A binder for this site had to cover an uneven mix of chemistry: nonpolar side chains on several helices, interspersed with glutamines, threonines and tyrosines, next to a loop carrying charged residues. Burying nonpolar surface is generally favorable, but each polar group covered along with it needs a partner to replace the water it loses. The target was a PIN domain nuclease from Prosthecobacter debontii, a component of a toxin-antitoxin system.

Target sequence: MNLLLDTQIFIWADQDKGKLSAAVQSAMEDRSNLLFISTASICEMQIKVQLGKLSIRKPLADLIEEYVSRDVLRVVPVYPEHTYALQQLPPLHRDPFDRLIVATALVEHSTILSVDEFVKQYAVPVIG

Starting binder sequence: SEEDELDEFLDELFDRFEEILEDLLQRADSINDQEFELLMEMFQILMAFEQAIEEEGNERHIKRYNKLMKMFAEIFKKVEKRNS

A model of the two together, with the target as the first chain:
Amino acid sequence: MNLLLDTQIFIWADQDKGKLSAAVQSAMEDRSNLLFISTASICEMQIKVQLGKLSIRKPLADLIEEYVSRDVLRVVPVYPEHTYALQQLPPLHRDPFDRLIVATALVEHSTILSVDEFVKQYAVPVIG
Amino acid sequence: SEEDELDEFLDELFDRFEEILEDLLQRADSINDQEFELLMEMFQILMAFEQAIEEEGNERHIKRYNKLMKMFAEIFKKVEKRNS
Repeated sequence: MNLLLDTQIFIWADQDKGKLSAAVQSAMEDRSNLLFISTASICEMQIKVQLGKLSIRKPLADLIEEYVSRDVLRVVPVYPEHTYALQQLPPLHRDPFDRLIVATALVEHSTILSVDEFVKQYAVPVIG
Repeated sequence: SEEDELDEFLDELFDRFEEILEDLLQRADSINDQEFELLMEMFQILMAFEQAIEEEGNERHIKRYNKLMKMFAEIFKKVEKRNS
């Protein structure tokens, strides 16, 4: 399966694996699955780091590269087709980064790893 | 309505980006590598919306998009001048 991590799942996977559910951990550890993160999540994390609202163990670019260089994680840029899919989403939730992640999953045919109850209400597969 | 939902989404995104860009513009002479990476990420995301905003034809969104693009250009120019 293609698995798209939401921002919070990535943070927990790096910093506090005990907060991940058994289902999420099993999905991430299954070597037949491909793990993805959106530039939207990277941007959200970088904003929080600059505001002092998120502490990470090393600079975010180096952290992402660590996972990418090990072939553990792949980065998905925000493309124009994601912005078109965004316009088709129902008005369930206002966080622009979360809506971009859902739109990305729709276009890329990915399953989202998330615990967010609003994300679970969209017409996308969710494991959380 | 769907139009109200899109307006609120773009307004929230643009508000978030504008706040950050105003701060970085004031401190352009001292932007570090992490802040520059954030600039590039925000720029990439904003560029992805260009065609959708133009096709929508909403003048308020077009004006805000253009304002943000001008702020990016000014920051990039100051960073380039610092490095020369």

The starting design was an 84-residue minibinder with three helices. Helix 1 reached the target's Q87, P91, R94 and P96 at one end and its C43 and I47 farther along, while helix 2 ran from the target's P59 and A61 across to its Y84. All structures and outcomes described here came from computation, and none was measured in an experiment. Each variant was built on the running best and compared with it.

## Variant 1: M42L

With M42L applied, predicted binding to the target was reduced. The binder's M42, on helix 2, had only grazed the target's C43, and the leucine variant gave no reliable model of the complex. Leucine branches where methionine is slim and flexible, so it may have fitted poorly, but so faint an original contact did not explain the loss. The starting design remained the running best.

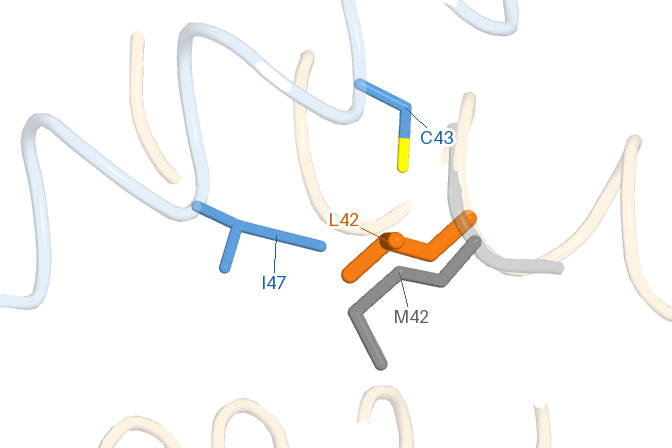
M42L beside the target's C43 and I47, with the old side chain in gray, the new one in orange and target residues in blue. Dashes in these pictures mark polar contacts in a single prediction; the text counts only contacts that most of the models share.

## Variant 2: A52L

A52L appeared to help predicted binding a great deal. On binder helix 2, A52 had rested against the target's Y84. Leucine kept that contact and also reached the target's T83. The longer side chain probably filled space that alanine left open, laying nonpolar surface against the tyrosine ring and the threonine. This variant became the running best.

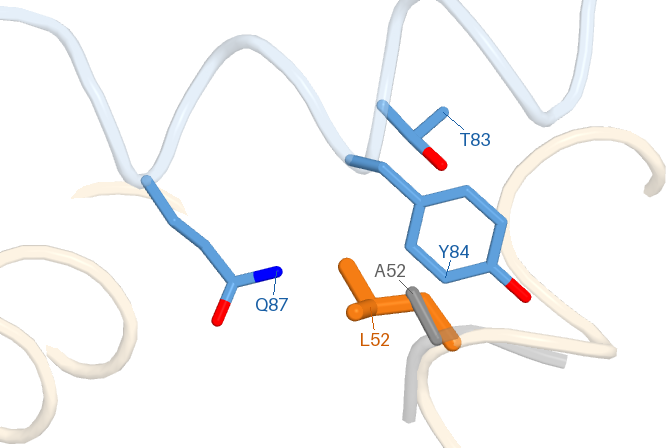
A52L with the target's T83, Y84 and Q87.

## Variant 3: E37F

For E37F, the computed verdict was a large gain. The binder's E37, toward the start of helix 2, had packed only on the target's A61. Phenylalanine lay against the target's I42, Q46 and L60 as well as A61. This mostly nonpolar patch offers little to a carboxylate, and a broad ring likely covered it without the cost of burying a charge. E37F was carried forward alongside A52L.

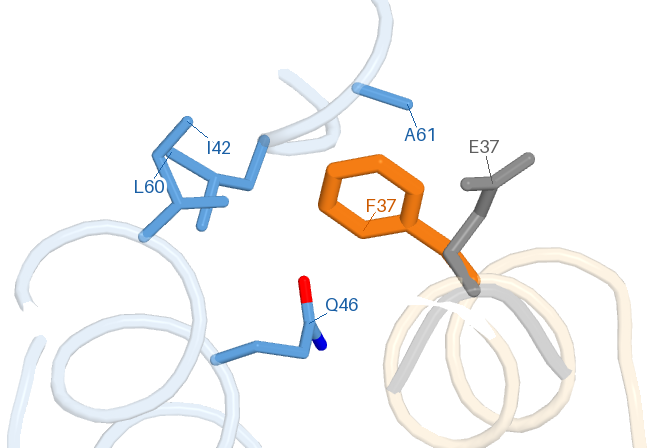
E37F with the target's I42, Q46, L60 and A61.

## Variant 4: F49L

Carrying F49L, the binder was expected to attach about as firmly as the running best. F49 on helix 2 had packed on the target's T83, L86 and L100, whereas leucine reached only T83. A hydrogen bond from the binder's Q44 to the target's T39 also disappeared. The contacts did not explain why these losses cost so little, and the change was not kept.

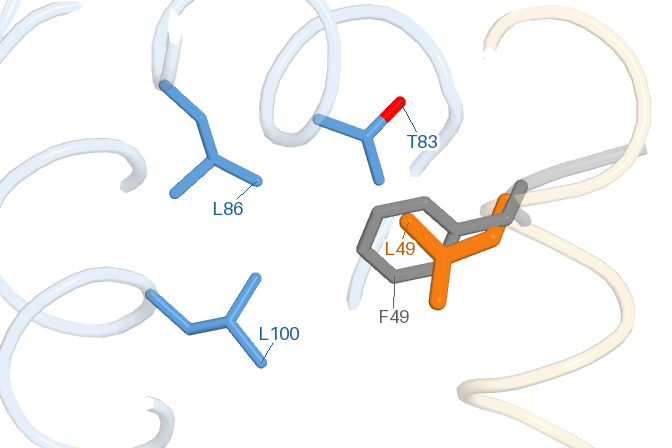
F49L with the target's T83, L86 and L100.

## Variant 5: F37N and F49I

With F37N and F49I applied to helix 2, modelled binding was sharply reduced. Asparagine at 37 gave up the ring's packing on the target's I42, Q46 and L60 and only brushed A61. Isoleucine at 49 kept the target's T83 but lost L86 and L100. Elsewhere, the binder's Q44 came off the target's P77, and its E55 lost both packing and a hydrogen bond with the target's Y84.

Leucine had shed the same contacts at 49 without penalty, which cast suspicion on the small, polar asparagine. However, isoleucine branches closer to the backbone and may have done harm of its own. Neither change was tested alone, and neither was kept.

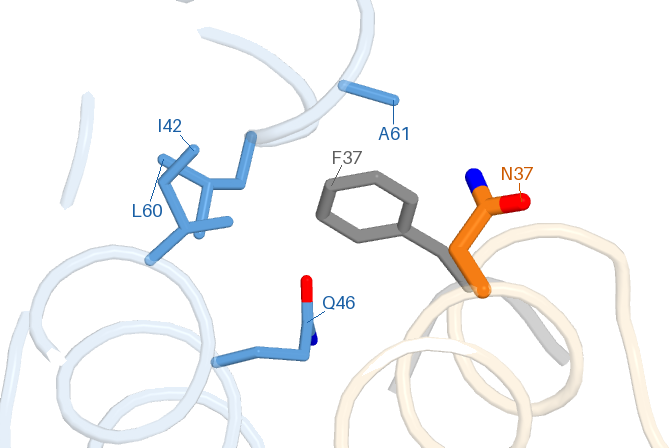
F37N with the target's I42, Q46, L60 and A61.

## Variant 6: E41L and E55D

Together, E41L and E55D seemed to help predicted binding. The binder's E41, in the middle of helix 2, had packed on the target's T39, I42 and C43, and leucine kept I42 and C43. Farther along, aspartate at 55 preserved the hydrogen bond to the target's Y84 but lost the glutamate's packing on it. The binder's Q51 also gained a backbone hydrogen bond with Y84.

Removing an acid from beside nonpolar residues may have helped, as may a closer fit around the tyrosine, but the two effects could not be separated. Both changes entered the running best.

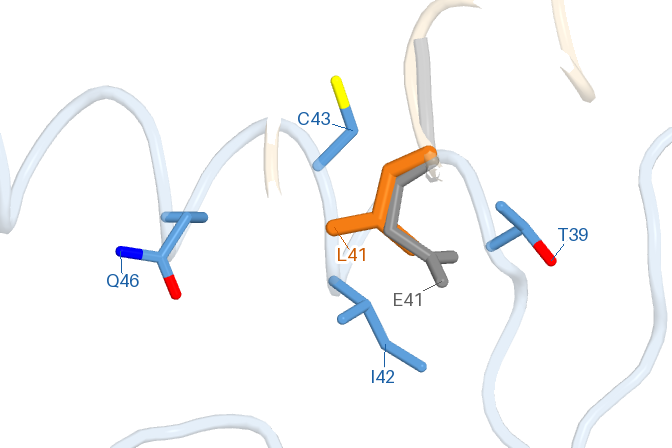
E41L with the target's T39, I42, C43 and Q46.

## Variant 7: F9L and F37L

The computed result for F9L with F37L was a large loss. On binder helix 1, F9 had packed among the target's L86, P96, R99 and L100, while F37 on helix 2 had covered the target's I42, Q46, L60 and A61. With both rings replaced, the complex could not be modelled with confidence. Leucine is also nonpolar, so size or shape probably mattered at one or both positions. Both phenylalanines stayed.

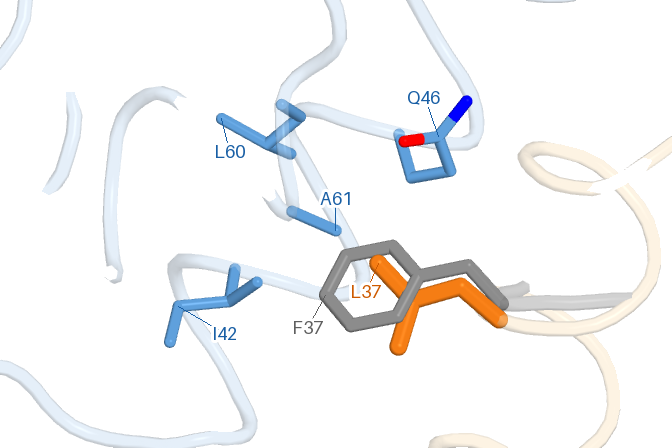
F37L, with the variant laid onto the earlier design's pose, beside the target's I42, Q46, L60 and A61.

## Variant 8: E2N

Carrying E2N, the binder was predicted to hold on with about equal firmness. E2, at the start of helix 1, had made only glancing contact with the target's Q87, and asparagine formed a hydrogen bond to that residue's backbone. An exposed bond near a chain end competes with water, which may be why it added no clear benefit. The change was not adopted.

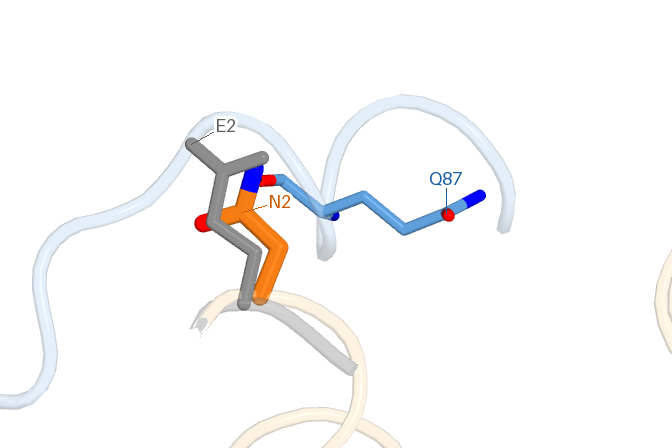
E2N with the target's Q87.

## Variant 9: I75L

With I75L applied, binding was predicted to be maintained. Position 75 lay on binder helix 3, and neither side chain made lasting contact with the target. Exchanging similar nonpolar residues away from the interface presumably altered little, and the running best kept its isoleucine.

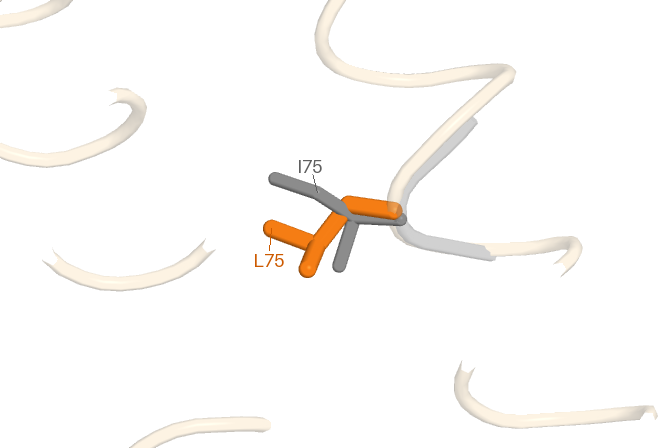
I75L, with no target residue close enough to be drawn.

## Variant 10: E2N and E12D

E2N with E12D looked neutral for predicted binding. The binder's N2 again bonded to the backbone of the target's Q87. Farther along helix 1, aspartate at 12 packed on the target's P96 as glutamate had, suggesting that this contact did not need the longer side chain. Neither change was retained.

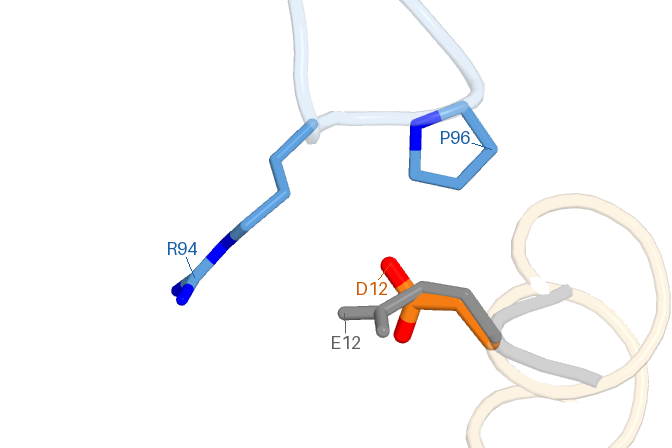
E12D with the target's R94 and P96.

## Variant 11: E2N and F49L

For E2N with F49L, the computed verdict was neutral. This time the binder's N2 only skimmed the target's Q87, and L49 again kept the target's T83 while losing L86 and L100. On helix 1, the binder's E5 gained a salt bridge with the target's R99, and its L13 packed on the target's F97. These might have offset the lost packing, although F49L alone had been tolerated without them. The running best was unchanged.

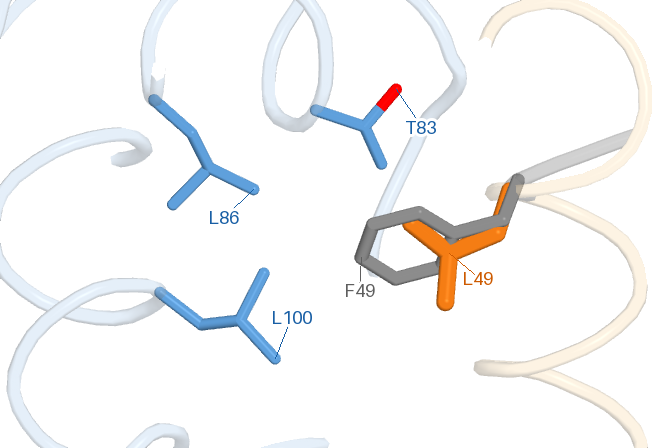
F49L with the target's T83, L86 and L100.

## Variant 12: E2N and N32T

Carrying E2N and N32T, the binder was expected to attach about as firmly as before. The faint contact between binder position 2 and the target's Q87 faded altogether, so the asparagine's earlier hydrogen bond appeared undependable. Position 32, in the loop before helix 2, had no persistent target contact as either asparagine or threonine. Both changes were set aside.

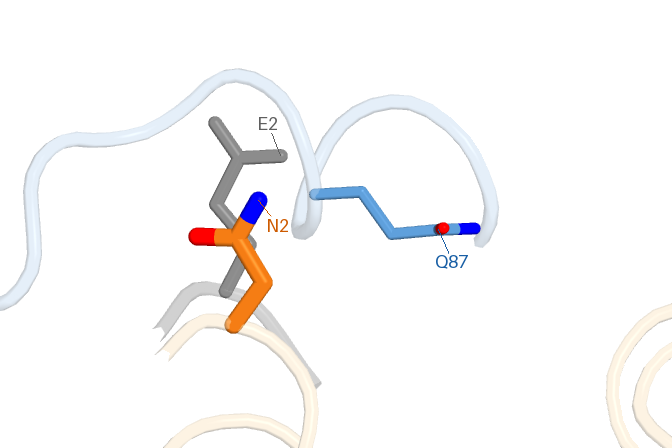
E2N with the target's Q87.

## Variant 13: E2N and R64K

With E2N and R64K applied, modelled binding held about level. The binder's N2 grazed the target's Q87 much as E2 had. Lysine at 64, on helix 3, kept the positive charge and, like arginine, made no regular contact with the target. The salt bridge from the binder's E8 to the target's R94 vanished without an evident cost. Neither change was carried forward.

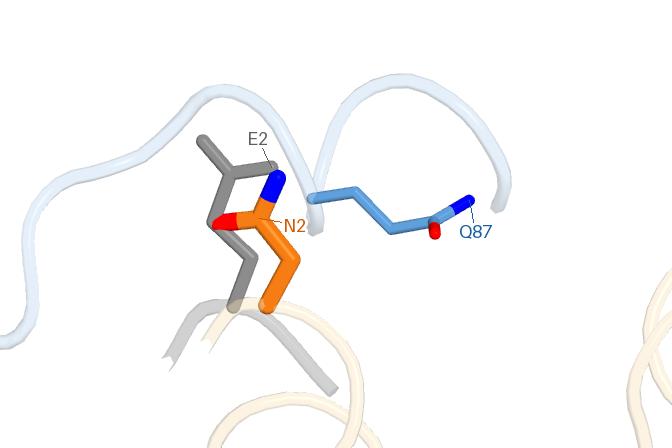
E2N with the target's Q87.

## Variant 14: E5A and L41K

E5A with L41K seemed to leave predicted binding about the same. On binder helix 1, E5 had packed on the target's P91, while alanine only brushed P91 and R99. Lysine at 41 kept the target's I42 and C43 and added T39. The binder's E8 again lost its salt bridge with the target's R94.

Lysine's hydrocarbon stem can probably stand in for leucine while its charged tip reaches water, so position 41 did not appear to require a wholly nonpolar residue. The running best stayed in place.

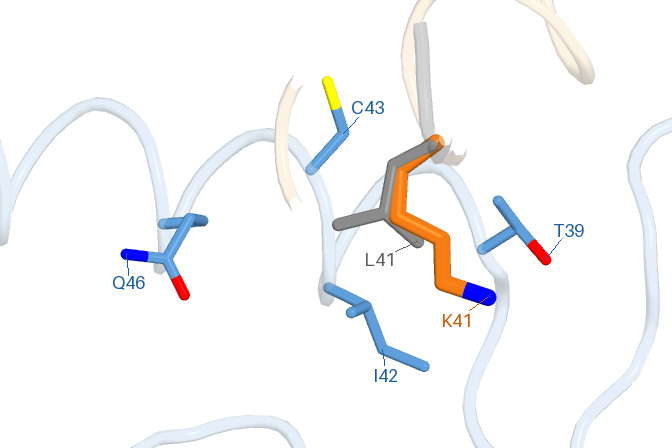
L41K with the target's T39, I42, C43 and Q46.

## Variant 15: E8Q

The computed outcome for E8Q was neutral. Replacing this helix 1 acid with an amide removed its salt bridge to the target's R94 and left no stable target contact. The single change showed most directly that the bridge counted for little in the predictions, perhaps because water competes well for exposed charges. E8 was retained.

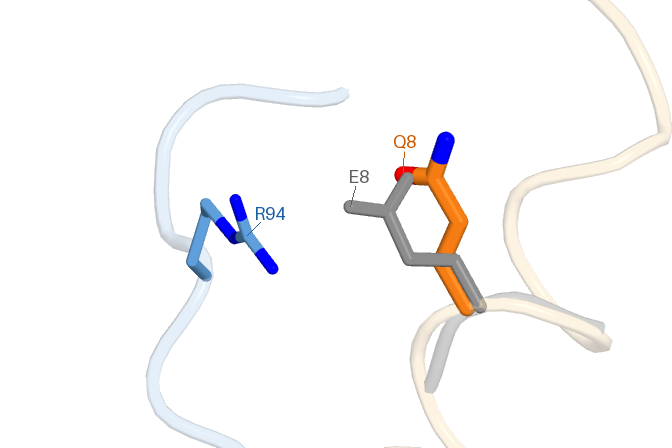
E8Q with the target's R94.

## Variant 16: E8Q and D23Q

Carrying E8Q and D23Q, the binder was predicted to attach with much the same firmness. Its Q8 again lacked the bridge to the target's R94, and position 23, also on helix 1, stayed clear of any lasting target contact. The binder's L41 picked up packing on the target's T39. Removing both negative charges apparently made little difference, and neither change was kept.

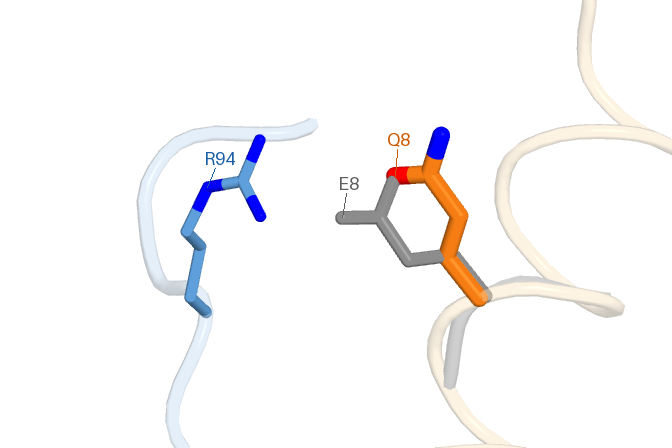
E8Q with the target's R94.

## What the predictions favored

The overall best was variant 6, which carried E37F, E41L, A52L and E55D, all on helix 2. Its interface was modelled with confidence, and its predicted binding was far better than that of the starting design.

Final binder sequence: SEEDELDEFLDELFDRFEEILEDLLQRADSINDQEFFLLMLMFQILMAFEQLIEDEGNERHIKRYNKLMKMFAEIFKKVEKRNS

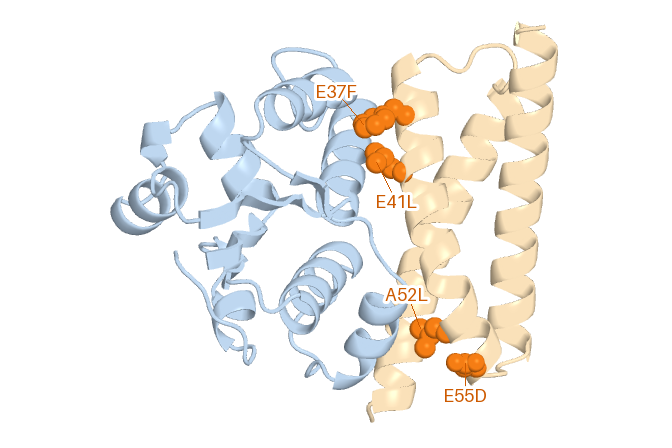
The whole final complex, with the target in pale blue, the binder in pale orange and the side chains that differ from the start as orange spheres.

The predictions most clearly favored fuller nonpolar coverage at two binder positions: phenylalanine at 37, over the target's I42, Q46, L60 and A61, and leucine at 52, against the target's T83 and Y84. Between them, binder position 41 accepted leucine or lysine against the target's I42 and C43, and position 49 accepted phenylalanine or leucine beside the target's T83. Aspartate at binder position 55, bonded to the target's Y84, was favored in combination with L41. The binder's F9 packed on the target's L86, P96, R99 and L100, though its importance was never isolated.

The predictions argued against leucine at binder position 42, against shrinking F9 and F37 to leucine together, and against pairing F37N with F49I. They were largely indifferent to the changes tried at the binder's polar edge, including loss of the salt bridge to the target's R94, and to conservative changes away from the interface. Above all, they favored side chains large enough to cover the target's nonpolar patches along the path of helix 2.